# Binding a DUF3977 family protein from Shouchella

The target, a DUF3977 family protein or one domain of it: MKYIECGWGNRWVLRTEVEHRDGSETEYRGWKGPVSVQSVYFRLWVGQTILILDSKEGWKRQQKTQSRFKCVVGLVSN

The starting design, a 90-residue minibinder: GSEDDYVRTRPKVTYEEFVEILKEGKKDGEFIVEIDGKTQRVLPVFKDGKPVKIYMSERVDPEVQKLLKKALEEKFGKDALIFEVYDDDQ

A model of the two together, with the target as the first chain:
Amino acid sequence: MKYIECGWGNRWVLRTEVEHRDGSETEYRGWKGPVSVQSVYFRLWVGQTILILDSKEGWKRQQKTQSRFKCVVGLVSN
Amino acid sequence: GSEDDYVRTRPKVTYEEFVEILKEGKKDGEFIVEIDGKTQRVLPVFKDGKPVKIYMSERVDPEVQKLLKKALEEKFGKDALIFEVYDDDQ
């Protein structure tokens, strides 16, 4: 699976993260093509809450112990 | 070049392999640890070759964090390790 994310409040603006078949992960700066989009998502960190909106899975709310302000819009690709 | 795009790689290990990594104290960096069919992104910290702290990614489900914490506490002792959550996007 491949995850391409555009973010605010992160150390990166645009990144690609590849989950390999063996379960290892590789992070790259920028857009790494090609893509076969499976879903798109939005994650918002506001205080101790993460709101996750996913085009396939719907919405989800998580509570955390640490306060953050950041957001990510991304896609999941094969 | 394409190597300019590379930021980091996180190898996947089983829980048992991760325990051995902690005991050996020679490998740095982040790992993807598999426990009970779930995964957790972690960053161990060593002092004088001994594990002292485990950072656990905030992006991972808190229930998986608790599972790994409990397992490591049983293996190394209740007070042997400090567990913290980190923002691996920073």

The site was a charged stretch of the target's strands and loops. The binder's first strand paired with the target backbone along E25, E27 and R29, beside an acidic patch of E17, E25 and E27. The binder's loop around position 58 and its acidic tail faced a mostly basic region including the target's R11, R15, K64, R68 and K70, along with W45.

All structures and outcomes here are a model's predictions, plausible but unverified. Each round made two swaps in the current lead, which at first was the starting design.

## Round 1: R to L at position 10, V to A at position 85

The binder's R10 formed salt bridges with the target's E17, E25 and E27, while its V85 had no steady contact. These swaps probably left the binder holding the target far less tightly, and the lead stood. The model could not place the variant reliably. Leucine cannot balance an acidic patch, which may explain the loss.

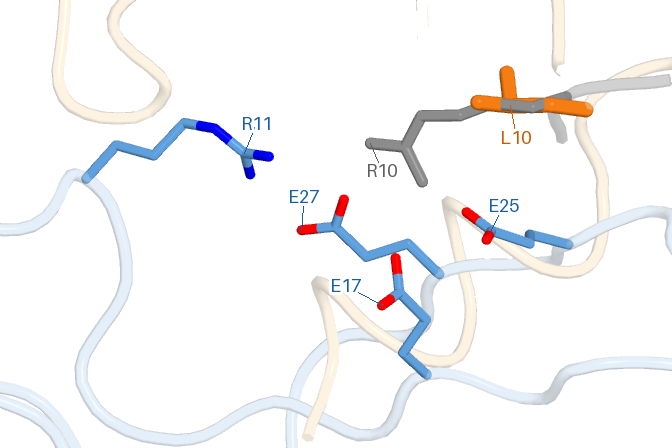
R to L at position 10 near target R11, E17, E25 and E27, overlaid on the earlier pose, with the old side chain gray, the new one orange and target residues blue. Throughout, dashed lines are the polar contacts of just the one model drawn; the text counts only contacts that most of the models share.

## Round 2: R to L at position 10, D to G at position 88

The same R10 swap was paired with one at the binder's D88, which made a backbone hydrogen bond to the target's R11. Our model estimated that binding was greatly diminished, and the variant was dropped. Again no dependable pose emerged. Suspicion fell on the shared leucine, although it was never tested alone.

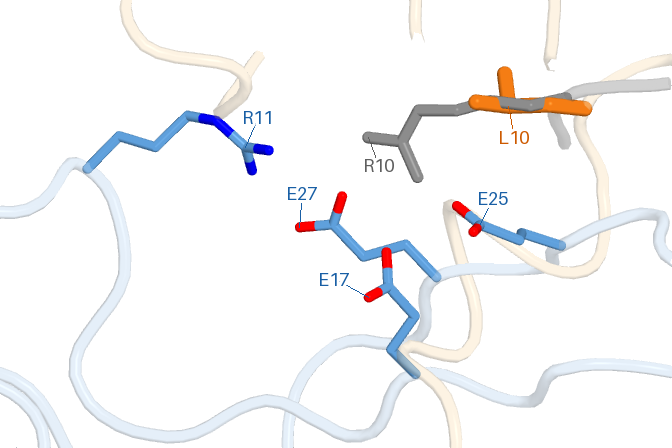
R to L at position 10, overlaid on the earlier pose, with target R11, E17, E25 and E27.

## Round 3: R to K at position 8, D to Q at position 87

The binder's R8 made a salt bridge with the target's E27, and its D87 did so with R68 and K70. Relative to the current lead, the variant was predicted to be a roughly equivalent binder, and was not adopted. Those bridges vanished, but K8 kept the backbone pairing with E27 and Q87 still rested against R68, suggesting that the bridges were dispensable.

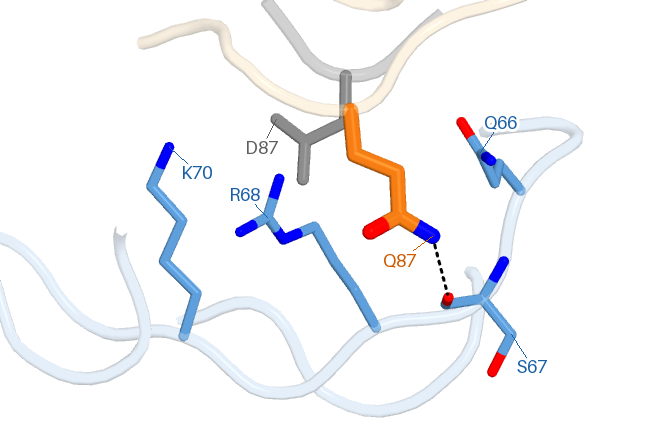
D to Q at position 87, with target Q66, S67, R68 and K70.

## Round 4: P to H at position 11, E to K at position 74

The binder's P11 only grazed the target's S24, and its helical E74 made no lasting contact. When the swaps were modeled, the complex was stabilized, and the variant became the current lead. Neither new residue added a contact, though the binder's D5 and Y6 engaged the target's R29 more fully. The contacts did not clearly explain the gain.

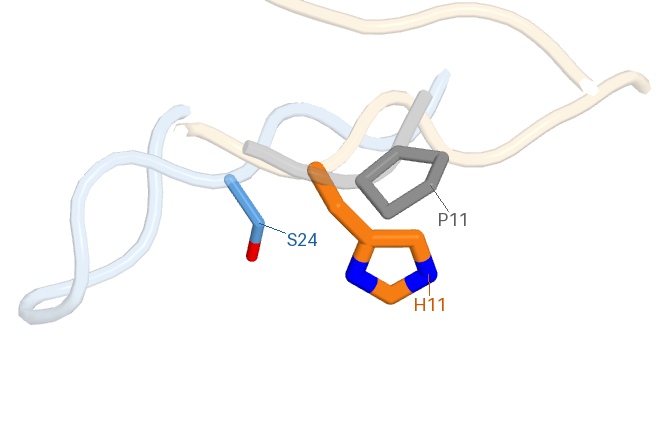
P to H at position 11, with target S24.

## Round 5: R to V at position 41, D to E at position 89

The binder's R41 bridged to the target's E17 and E25. Its D89 lay against N10 and W12 and bridged to R15 and K70. The swaps probably loosened binding, and were discarded. V41 lost touch with the target, while E89 kept the R15 bridge, lost K70 and came near the like-charged E17. Poorer charge matching at either position could have been responsible.

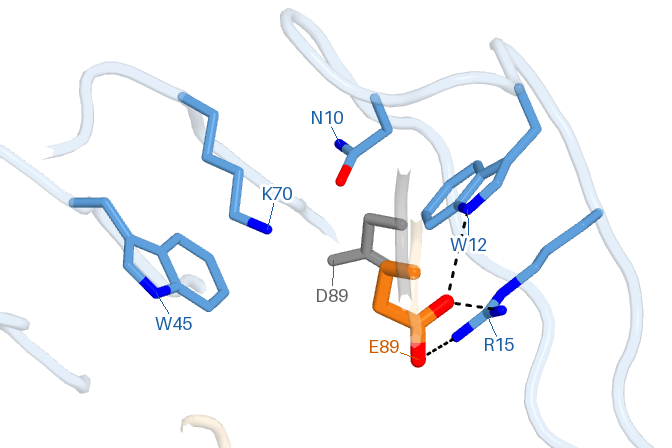
D to E at position 89, with target N10, W12, R15, W45 and K70.

## Round 6: D to I at position 5, V to W at position 60

The binder's D5 paired with the backbone of the target's R29 and bridged to K32, while its V60 made a backbone hydrogen bond to K64. Our model estimated that the swaps diminished binding, so the lead stayed. W60 kept that bond and added nothing. I5 disengaged, and the binder's V7 lost its pairing with the target's E27, suggesting that the strand had frayed.

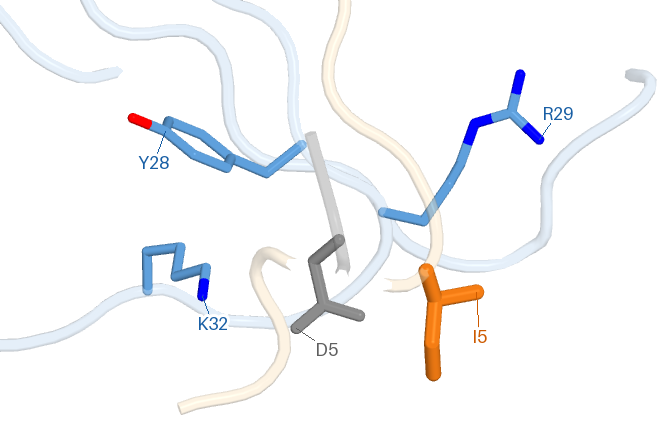
D to I at position 5, with target Y28, R29 and K32.

## Round 7: S to D at position 2, E to S at position 58

The binder's S2 brushed the target's Y28 and K32. Its E58 hydrogen-bonded to W45 and K64 and bridged to R68 and K70. Against the current lead, the variant was predicted to be a far poorer binder, and was set aside. Its pose was uncertain. Serine may have been too short to reach these partners, though the other swap could have contributed.

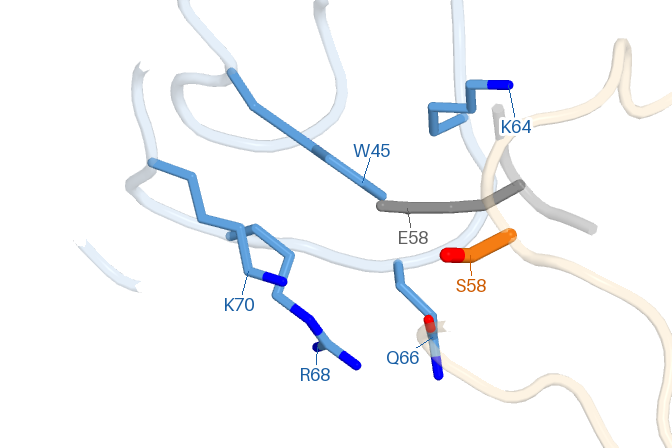
E to S at position 58, with target W45, K64, Q66, R68 and K70.

## Round 8: R to H at position 10, R to W at position 59

The binder's R10 now bridged to the target's E17 and E27. Its R59 bridged to E5 but sat near the like-charged R15 and R43. When the swaps were modeled, the complex was destabilized, leaving the lead unchanged. H10 kept only its backbone pairing with the target's E25, while W59 settled against R43, W45, I50 and K70. The new packing apparently did not repay the lost salt bridges.

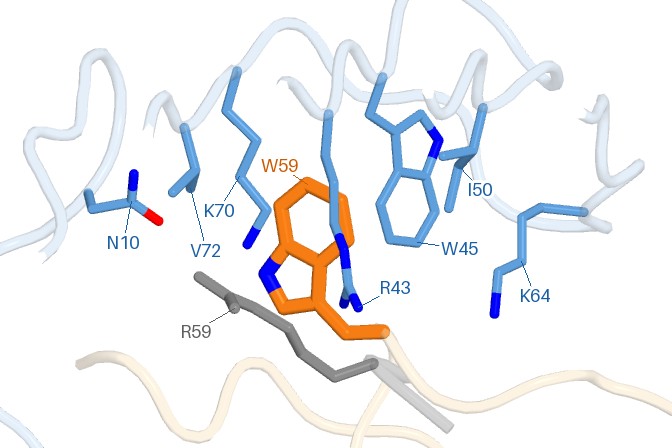
R to W at position 59, with target N10, R43, W45, I50, K64, K70 and V72.

## Round 9: E to Y at position 58, R to K at position 59

The binder's E58 engaged the target's W45, K64, R68 and K70, and its R59 bridged to E5. These swaps probably left binding about as tight as before, and were not kept. The salt bridges disappeared, but Y58 lay against the target's W45, I50 and K64. Aromatic packing may have compensated for the lost charge pairs.

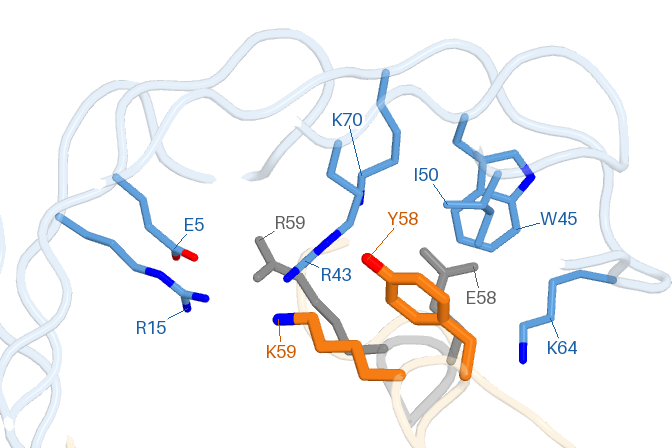
E to Y at position 58 and R to K at position 59, with target E5, R15, R43, W45, I50, K64 and K70.

## Round 10: D to N at position 4, V to A at position 7

The binder's D4 skimmed the target's R29. Its V7 paired with the E27 backbone and nestled against E27, Y28 and R29. Our model estimated that binding was diminished, and the lead held. N4 stayed marginal, A7 touched only the target's Y28, and the backbone pairing at binder positions 5 and 7 was lost. Valine favors strand geometry, so it may have braced this segment.

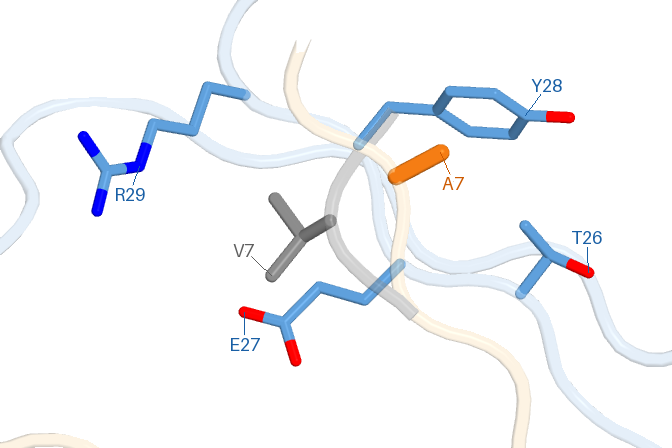
V to A at position 7, with target T26, E27, Y28 and R29.

## Round 11: T to K at position 39, V to E at position 85

Neither T39 nor V85, both on binder strands, had a steady target contact. Relative to the current lead, the variant was predicted to be a better binder, and it took over. K39 bridged to the target's E19, while E85 bridged to K64 and hydrogen-bonded to T65. Each swap put a long side chain within reach of an opposite charge, so either or both could have helped.

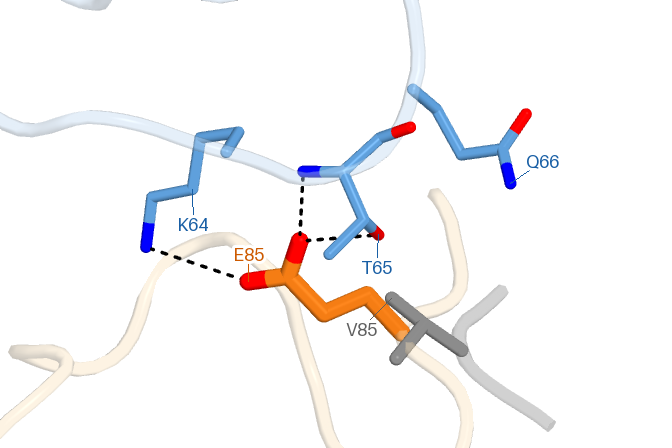
V to E at position 85, with target K64, T65 and Q66.

## Round 12: V to Y at position 7, E to Q at position 58

The binder's V7 paired with the target's E27, and its E58 bridged to R68 and K70. When the swaps were modeled, the complex was destabilized, and neither was retained. Y7 touched the target's T26 and Y28 but, like alanine, lost the backbone pairing. Q58 kept its hydrogen bonds to W45 and K64 but could not form salt bridges. Either loss might have mattered.

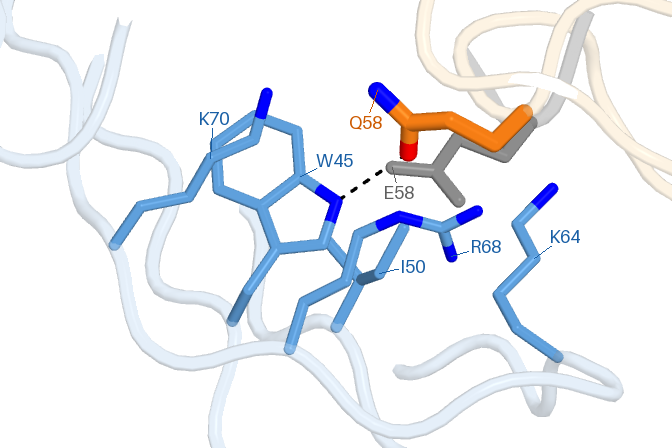
E to Q at position 58, with target W45, I50, K64, R68 and K70.

## Round 13: Y to E at position 6, E to D at position 85

The binder's Y6 leaned on the target's T26, and its E85 held K64 and T65. The swaps probably weakened binding, so the lead remained. E6 still touched the target's T26 and added Y28, but D85 made only glancing contact. Aspartate has the same charge as glutamate with one carbon less, suggesting that reach mattered.

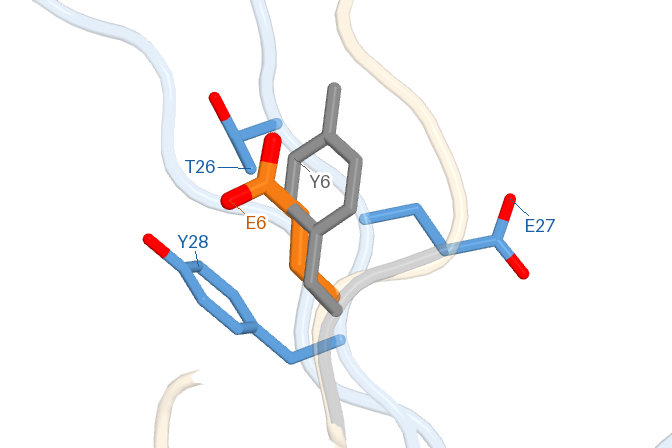
Y to E at position 6, with target T26, E27 and Y28.

## Round 14: D to F at position 5, Q to Y at position 90

The binder's D5 held the target's R29 and K32, and its Q90 made a backbone hydrogen bond to R11. Our model estimated that the swaps diminished binding, and they were dropped. F5 and Y90 merely lay against R29 and R11 respectively, and the binder's D89 lost its backbone pairing with R11. Ring packing seemed a poor substitute for these polar contacts.

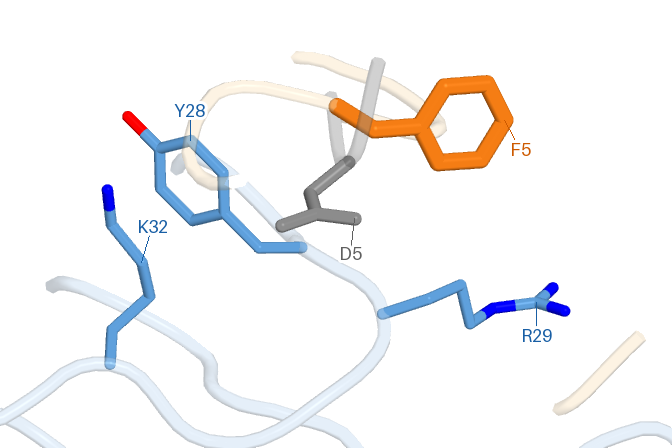
D to F at position 5, with target Y28, R29 and K32.

## Round 15: R to M at position 41, E to R at position 85

The binder's R41 bridged to the target's E17 and E25, and its E85 to K64. Compared with the current lead, the variant was predicted to be a much poorer binder, and was discarded. M41 made no steady contact, R85 scarcely reached the target's T65, and the binder's E58 and R59 also lost contacts. Removing complementary charges on both sides of the site likely unsettled the interface.

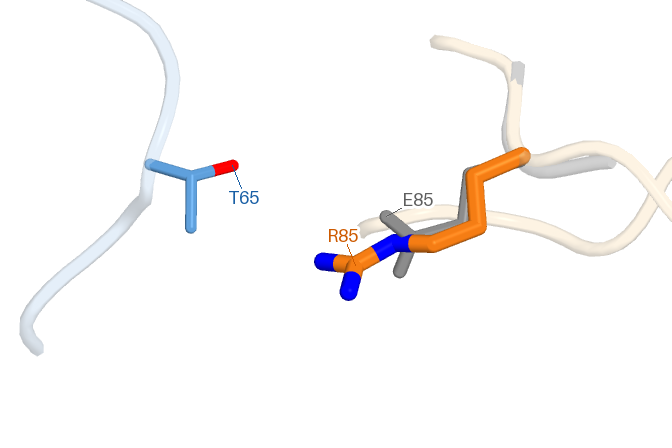
E to R at position 85, with target T65 and the old binder overlaid on the new pose.

## Round 16: R to K at position 8, G to Q at position 29

The binder's R8 bridged to the target's E27 and lay near the like-charged R11, while its G29 had no steady contact. When the swaps were modeled, the complex was stabilized, giving a new lead. K8 kept the backbone pairing but lost the bridge, and Q29 stayed clear of the target. The contacts offered no explanation, and with K8 also present in the neutral round 3, neither swap could be credited alone.

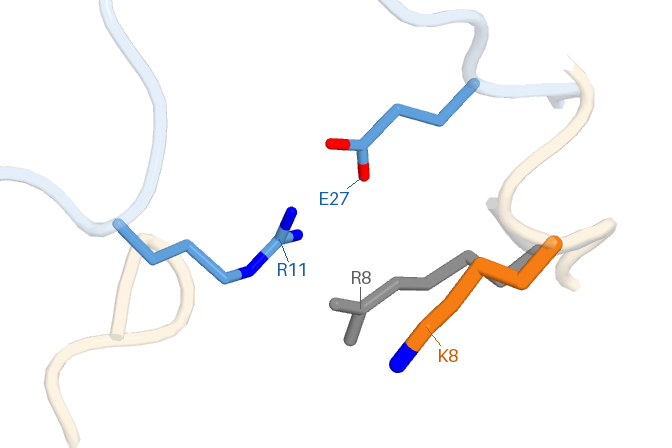
R to K at position 8, with target R11 and E27.

## The final design

The best design combined the swaps of rounds 4, 11 and 16. It was predicted to bind far better than the start, with a confidently modeled interface.

Its sequence: GSEDDYVKTRHKVTYEEFVEILKEGKKDQEFIVEIDGKKQRVLPVFKDGKPVKIYMSERVDPEVQKLLKKALEKKFGKDALIFEEYDDDQ

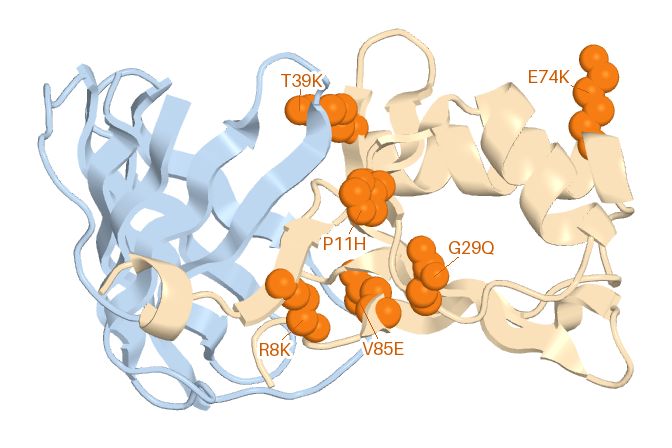
The final complex, with the target pale blue, the binder pale orange and side chains that differ from the start as orange spheres.

## What this target wants from a binder

The predictions favored a strand paired with the target's E25 to R29, supported by aspartate at binder position 5 and valine at 7. They favored arginine at binder positions 10 and 41 against the acidic patch, with lysine at 39 reaching the target's E19.

On the basic side, they favored glutamate at binder position 85 for the target's K64 and T65, and aspartate at 89 for R15 and K70. Position 58 suited a side chain that engaged the target's W45, either glutamate with its salt bridges or possibly tyrosine with its packing. The bridges from binder positions 8 and 87 appeared optional.

Because swaps came in pairs, these assignments remain inferences. The predictions argued against hydrophobic residues at binder positions 5, 10 and 41, alanine or tyrosine at 7, serine at 58, and a shorter or positive side chain at 85.